# Minibinder design against a Thorarchaeota DUF4406 protein

The target is a DUF4406 domain-containing protein from Candidatus Thorarchaeota, and the binder is a 63-residue minibinder with three helices.

Target sequence: MKSMKIYVAGPYSGSTLEEIQENVRRAMEAGLKIWKKGHFPYIPHLTHWPDMLARELEIEMDWEDYMNWHAPWVDHCDALFLLAESKGALLEYNRVKKDGKLVFHTLEEIPSVERALTWAQDCISDDI

Starting binder sequence: MSPEERFNELLDEYEEVFEEEARTGNKSFQIALKPLREYRETGEGLAEMLMAMQQAMWEAGEQ

The site on the target is mostly helical, with some strand and loop. It includes nonpolar side chains such as Met28, Leu32, Trp35, Phe40, Leu46 and Trp49, and charged ones such as Lys5, Glu18, Arg25 and Glu29. All structures and binding effects described here come from computation, and none has been measured at the bench.

Each variant is made from the best design so far. Initially that is the starting binder, which has no reliably predicted position on the target.

## Binder helices 1 and 3

The replacement Y14H changes binder Tyr14 in helix 1, whose contacts cannot be assigned in the starting design. Incorporating Y14H is predicted to reduce affinity, so the starting design stays. The variant has no dependable placement either, which leaves no contacts to explain the decline.

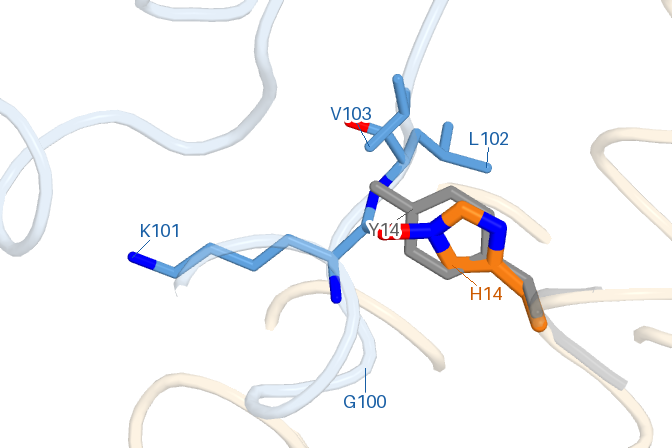
Y14H near target Gly100, Lys101, Leu102 and Val103, with the old binder laid onto the new pose; close-ups show the old side chain gray, the new one orange and target residues blue. Only one of the repeated predictions is pictured each time, with dashes for its possible hydrogen bonds; the text counts only contacts that most of the models share.

L50F exchanges binder Leu50 in helix 3, also without assignable contacts, for an aromatic residue. When L50F is introduced, the modelled complex is much tighter, and this becomes the best design so far. The binder now takes a defined position, with Phe50 against target Met28, Leu46 and Trp49. The broad ring probably covers this nonpolar patch well enough to anchor the helix.

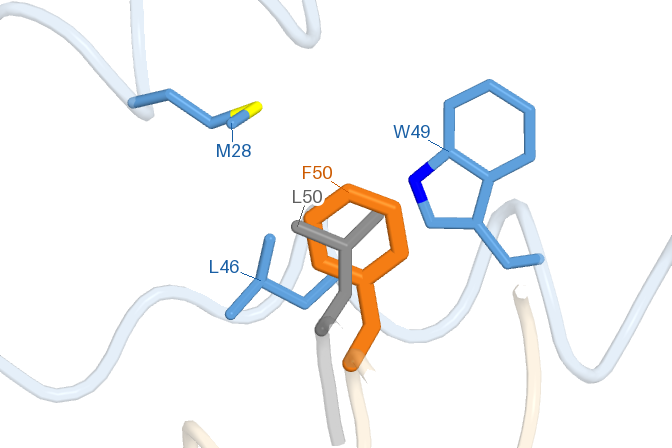
L50F with target Met28, Leu46 and Trp49.

A47V enlarges binder Ala47, which lies a turn from Phe50 and touches target Trp49, Pro50 and Leu53. In the A47V mutant, predicted binding is greatly diminished, and Ala47 is retained. The binder no longer settles in a clear position. Valine branches close to the backbone, so it may crowd a close contact, and it also favors helices less than alanine does.

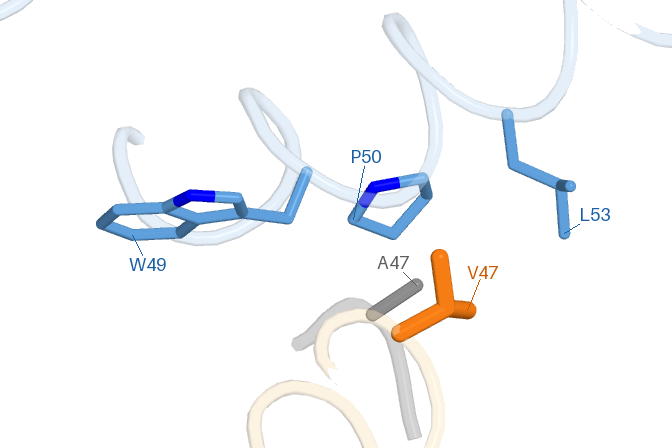
A47V with target Trp49, Pro50 and Leu53.

E21P, F29Y and Q54L are made together. Binder Glu21 in helix 1 and Phe29 in helix 2 both rest on target Trp35. Binder Gln54 in helix 3 meets target Tyr42 and Leu46 and hydrogen-bonds to the backbone of target Ile43. In silico, this variant's affinity declines steeply relative to the best design so far, and its placement becomes uncertain. Proline could disrupt helix 1, and a leucine side chain cannot hydrogen-bond, but the individual effects cannot be separated.

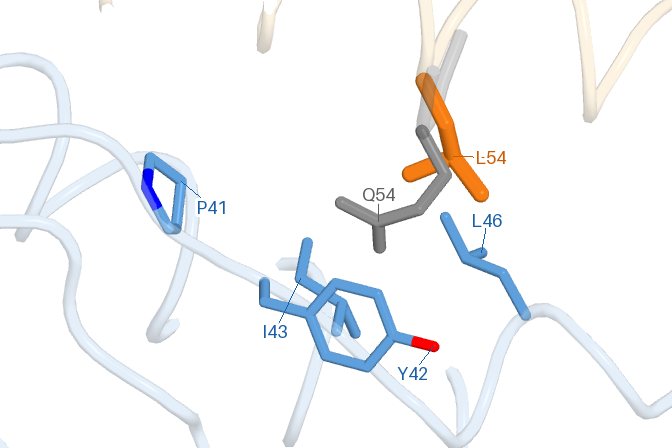
Q54L with target Pro41, Tyr42, Ile43 and Leu46.

## The binder's ends and the face toward target Trp49

E62R reverses the charge of binder Glu62, which forms a salt bridge with target Lys5 from the end of helix 3. Modelled with the target, the E62R variant is seemingly a much weaker binder and is dropped. No trustworthy pose remains, plausibly because attraction to the lysine has turned into repulsion.

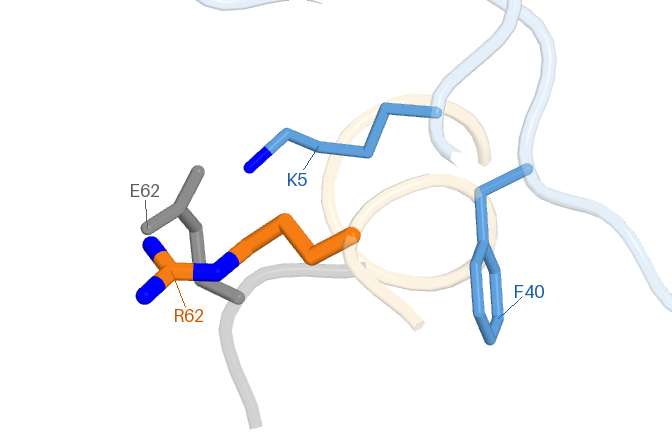
E62R with target Lys5 and Phe40, the variant laid onto the earlier design's pose.

R6Y, L10I and Q54A span helices 1 and 3. Binder Arg6 forms salt bridges with target Glu22 and Glu29, close to the like-charged target Arg25. Binder Leu10 lies against target Arg25, Met28 and Glu29, while binder Gln54 bonds to the backbone of target Ile43. Incorporating these replacements is expected to reduce affinity sharply, and the set is discarded. The binder cannot be placed reliably. Losing the glutamine's hydrogen bond or reshaping the leucine may contribute, though no replacement is isolated.

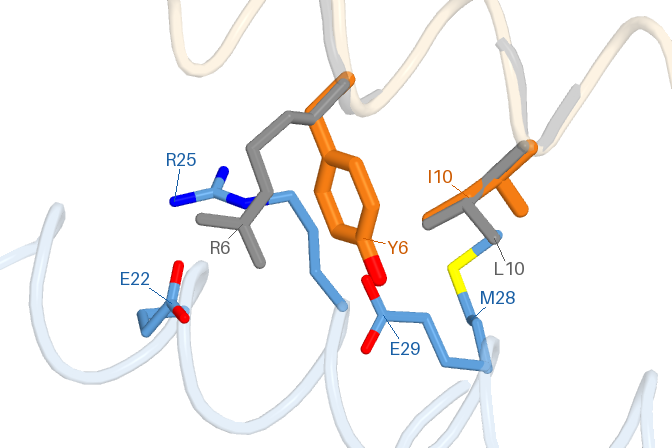
R6Y and L10I with target Glu22, Arg25, Met28 and Glu29, the variant laid onto the earlier design's pose.

P3S, K27P and A47S alter one residue in each helix. Binder Pro3 touches target Glu18, binder Lys27 has no lasting partner, and binder Ala47 sits against target Trp49, Pro50 and Leu53. When these are introduced, the predicted complex is tighter, and all three join L50F in the best design so far.

Binder Ser3 hydrogen-bonds to target Glu18 and Arg25, and binder Arg6 now leans on that arginine too. Ser47 keeps the alanine's partners, while Pro27 makes no consistent contact. The new hydrogen bonds are a plausible source of the gain, but the credit belongs to the set.

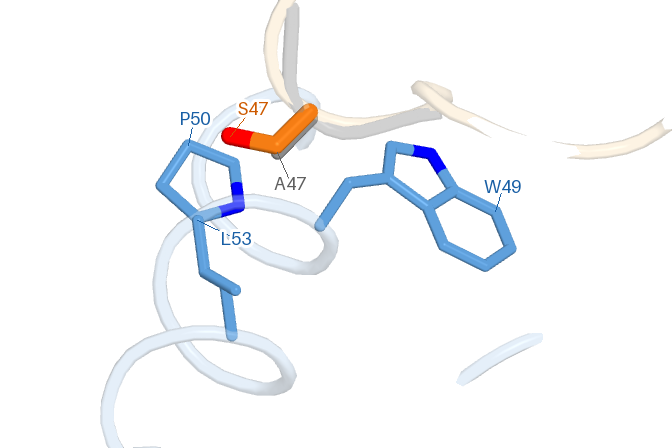
A47S with target Trp49, Pro50 and Leu53.

## Binder loops and helix 2

G43P replaces binder Gly43, a loop residue with no regular target contact. In the G43P mutant, computed binding is strongly diminished, so glycine stays. Binder Pro43 and Glu44 reach target Leu53, and binder Phe7 meets target Arg25. However, binder Ser47 leaves target Trp49, and binder Met51 trades target Leu46 and Thr47 for Trp69. Proline's restricted backbone may reshape the loop and shift helix 3.

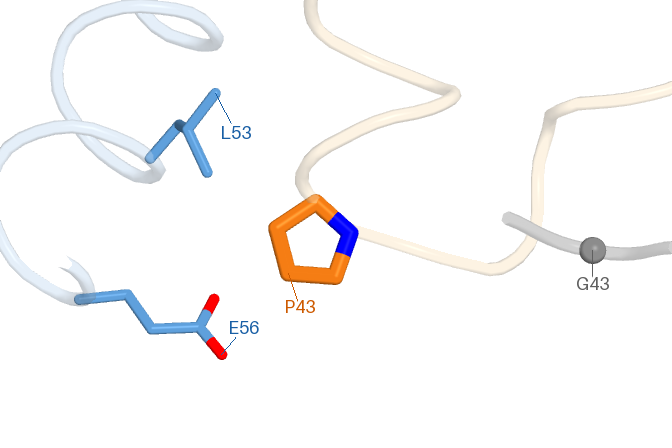
G43P with target Leu53 and Glu56, the old binder laid onto the new pose.

N26S shortens binder Asn26, a loop residue touching target Trp119. In silico, the N26S variant's affinity falls far below that of the best design so far. Its position on the target is unresolved, so contacts offer little explanation. Asparagine often stabilizes turns, and loop shape may matter here.

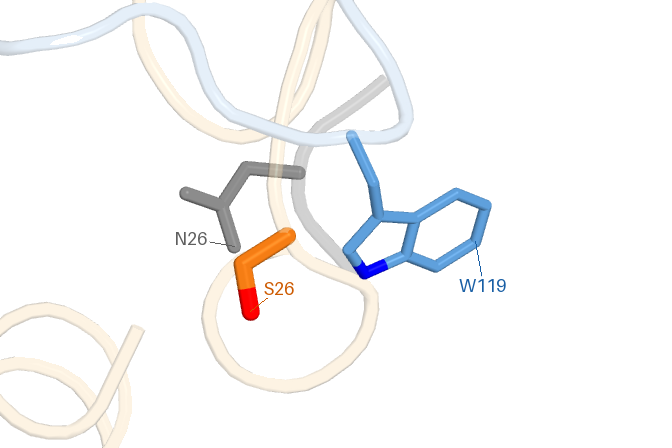
N26S with target Trp119.

E38N removes the charge of binder Glu38 in helix 2, which has no persistent partner on the target. The modelled E38N variant appears to bind much more weakly and is not kept. Asn38 likewise has no partner. Binder Pro27 gains target Trp119 and binder Gln54 bonds to the backbone of target Pro41, but binder Arg6 loses its packing against target Arg25, and binder Met51 leaves target Leu46 and Thr47. The effect seems indirect, perhaps through asparagine's poorer fit in a helix.

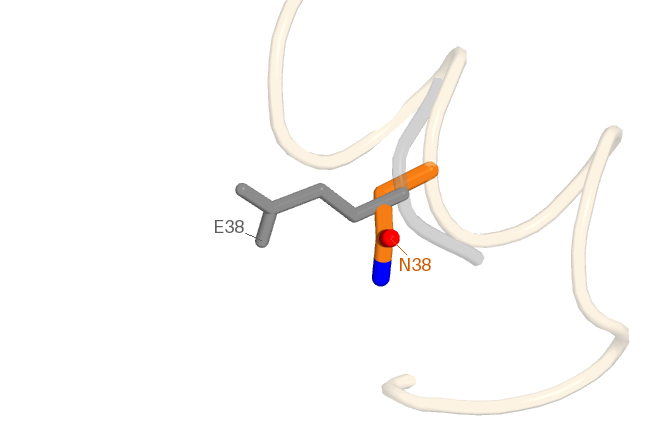
E38N, with no target residue near enough to be drawn.

## Binder helix 3 and the target's aromatic residues

F50W enlarges the ring of binder Phe50, which sits among target Met28, Leu46 and Trp49. Incorporating F50W is predicted to reduce affinity greatly, and Phe50 remains. Trp50 touches the same residues, and binder Phe7 adds target Arg25, so the contacts alone do not explain the loss. The indole may be too bulky to seat well.

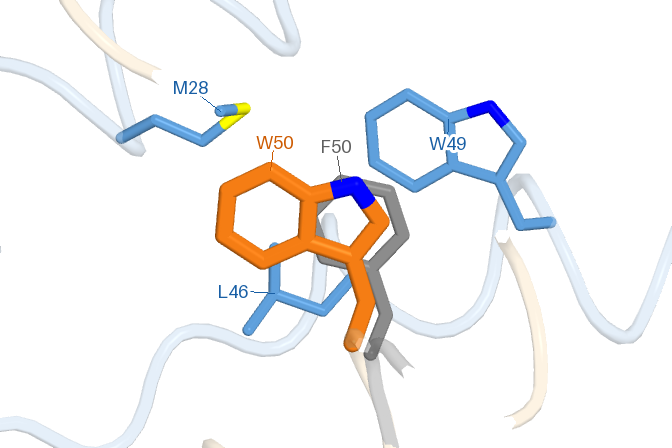
F50W with target Met28, Leu46 and Trp49.

A60I puts a branched side chain at binder Ala60, which lies against target Trp35 and Phe40 late in helix 3. When A60I is introduced, the computed complex is far weaker, and alanine is kept. No clear binding position survives. As with valine at binder position 47, extra bulk probably obstructs a close approach.

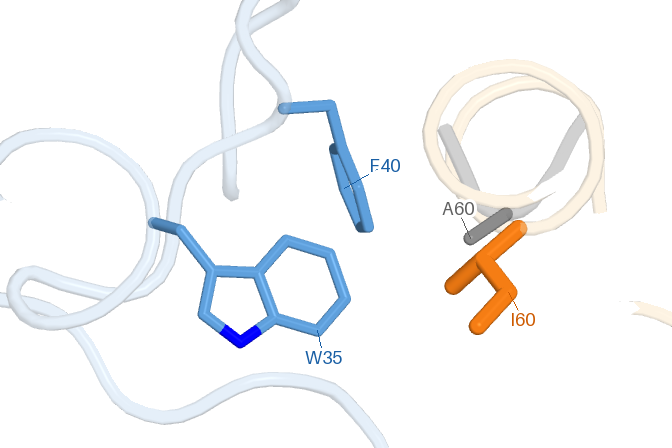
A60I with target Trp35 and Phe40.

## Binder helix 1 and the surface around target Arg25

R6Q, Y14S and E21R all fall in helix 1. Binder Arg6 pairs with target Glu22 and Glu29 while touching target Arg25. Binder Tyr14 lies against target Met28 and Leu32 and hydrogen-bonds to their backbone, and binder Glu21 touches target Trp35. In this triple mutant, predicted binding is severely diminished, and none of the replacements is kept. The pose becomes indeterminate. Serine probably cannot match the tyrosine's reach, although the other changes may share the blame.

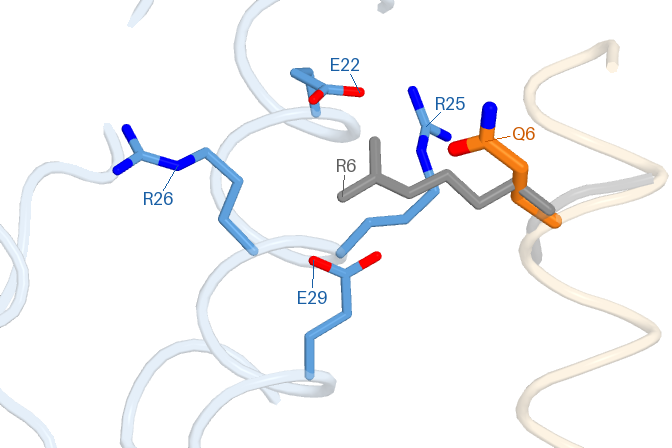
R6Q with target Glu22, Arg25, Arg26 and Glu29, the variant laid onto the earlier design's pose.

R6Y alone changes the same binder arginine, with its salt bridges to target Glu22 and Glu29 and its contact with target Arg25. In silico, the R6Y variant's affinity improves over the best design so far, and it is carried forward.

Tyr6 lies along target Arg25 and Glu29 and hydrogen-bonds to the glutamate. A neutral ring probably relieves repulsion from Arg25 and packs well enough to outweigh the lost salt bridges. Binder Phe7 also gains target Arg25, though it does so in the discarded G43P and F50W variants too. The earlier loss with R6Y, L10I and Q54A now seems more likely to stem from the latter two.

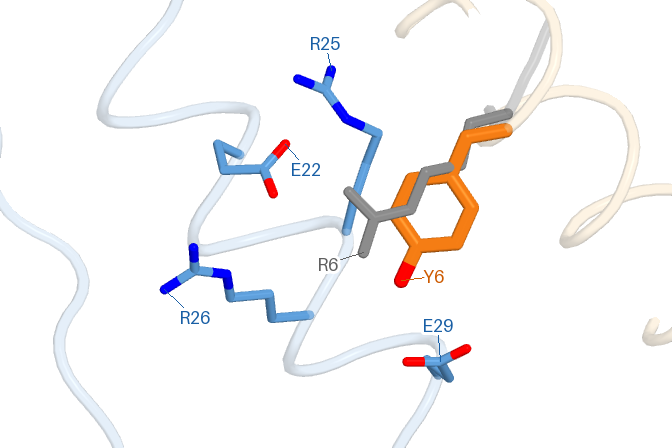
R6Y with target Glu22, Arg25, Arg26 and Glu29.

Y6R, N26S and G43P combine a reversion with two loop replacements. Binder Tyr6 contacts target Arg25 and Glu29, while binder Asn26 and Gly43 have no stable partners in this design. Modelled in complex, the variant is seemingly a far weaker binder and is set aside.

Arg6 again sits near the positive target Arg25, and Ser26 finds no partner. Binder Pro43 and Glu44 reach target Glu56 and Leu53 respectively, while binder Ser3 loses its bond to target Arg25 and binder Ser47 leaves target Trp49. The earlier single replacements suggest that each change could contribute.

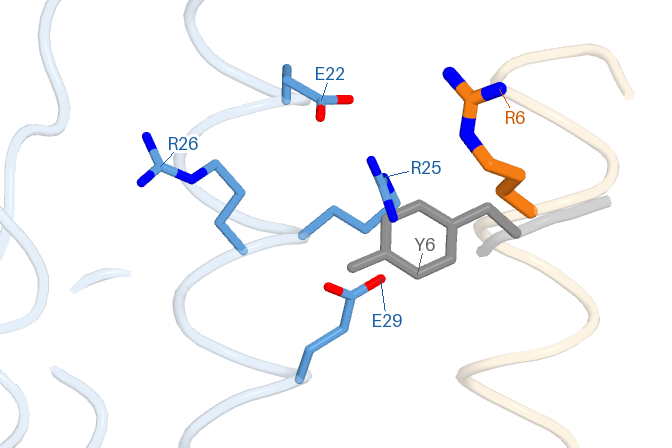
Y6R with target Glu22, Arg25, Arg26 and Glu29.

## The patch around target Met28 and Trp49

F50L returns binder Phe50, in contact with target Met28, Leu46 and Trp49, to the starting leucine. Incorporating F50L is expected to cut affinity heavily, so Phe50 stays. Leu50 still touches target Leu46 and Trp49 but misses Met28. Binder Leu10, Ser47 and Met51 lose target Met28, Pro50 and Thr47 respectively, although binder Glu62 gains a hydrogen bond to target His76. Phenylalanine appears to fit a space that leucine underfills and tryptophan crowds.

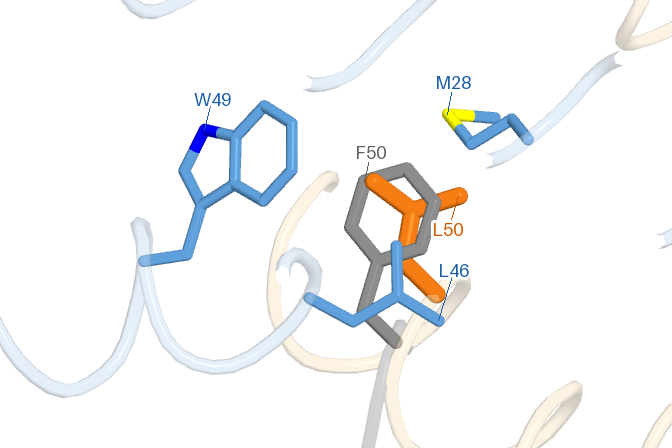
F50L with target Met28, Leu46 and Trp49.

Y14K, F50Y and G61A come as a set. Binder Tyr14 engages target Met28 and Leu32, binder Phe50 covers target Met28, Leu46 and Trp49, and binder Gly61 only grazes target Lys5 and Phe40. When these are introduced, the modelled complex is much weaker, and the set is rejected. No convincing placement emerges. A charge at position 14 or a hydroxyl at position 50 could be costly to bury against nonpolar residues, but neither is tested alone.

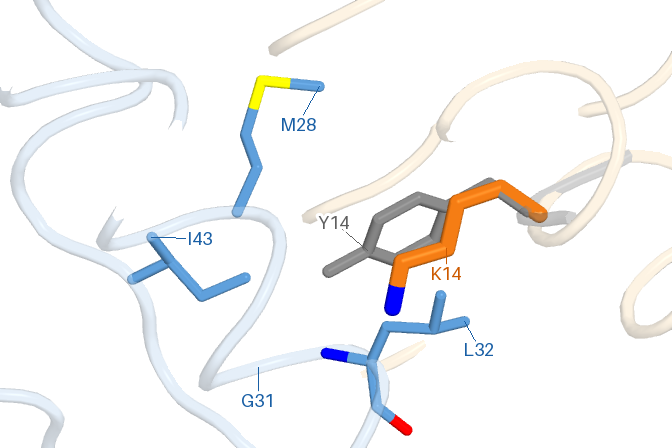
Y14K with target Met28, Gly31, Leu32 and Ile43, the variant laid onto the earlier design's pose.

G43P is now made alone in the design carrying Tyr6, where binder Gly43 still lacks a regular contact. In this mutant, predicted binding is greatly diminished, and glycine is retained. Binder Pro43, Glu44 and Pro27 reach target Glu56, Leu53 and Trp119 respectively. Binder Ser3 loses its bond to target Arg25, binder Glu13 its salt bridge with target Lys36, and binder Ser47 its contact with target Trp49. That last loss recurs in every Pro43 variant, which suggests that proline displaces the start of helix 3.

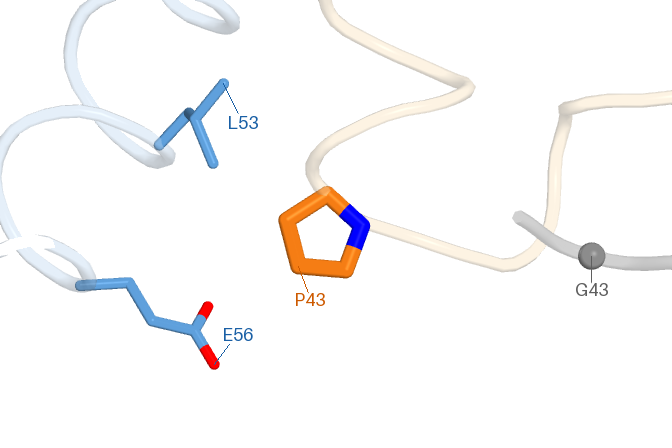
G43P with target Leu53 and Glu56, the old binder laid onto the new pose.

## The whole interface

The best design overall carries P3S, R6Y, K27P, A47S and L50F. It is predicted to bind far better than the starting binder, with a confidently modelled interface.

Final binder sequence: MSSEEYFNELLDEYEEVFEEEARTGNPSFQIALKPLREYRETGEGLSEMFMAMQQAMWEAGEQ

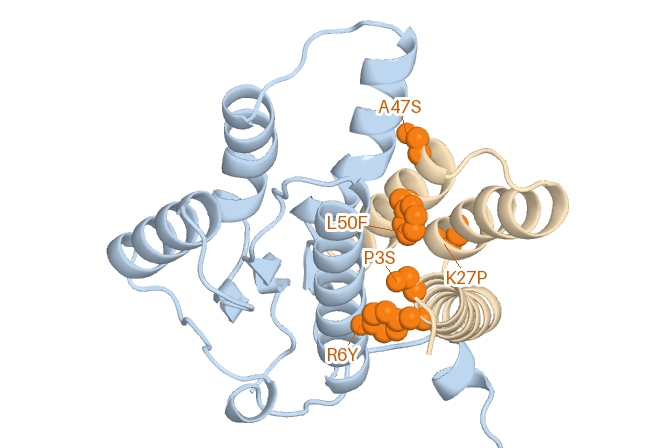
The whole final complex, with the target pale blue, the binder pale orange and side chains that differ from the start as orange spheres.

The predictions favor a nonpolar center built around phenylalanine at binder position 50, facing target Met28, Leu46 and Trp49 and flanked by binder Phe7, Leu10, Leu46 and Met51. Small side chains suit the close approaches: serine or alanine at binder position 47 and alanine at 60. Beside target Arg25, they favor neutral hydrogen-bonding residues, namely binder Tyr6 and, on evidence from a combined variant only, Ser3.

They also favor an acidic residue at binder position 62, opposite target Lys5. Binder Tyr14 and Gln54 bond to the target backbone and appear worth keeping, though most of that evidence comes from combined replacements.

The changes to avoid, as modelled, are leucine or tryptophan at binder position 50, branched bulk at 47 or 60, and arginine at 6 or 62. The predictions also favor leaving binder Asn26, Glu38 and Gly43 in place, probably because they help shape the binder even without steady target contacts of their own.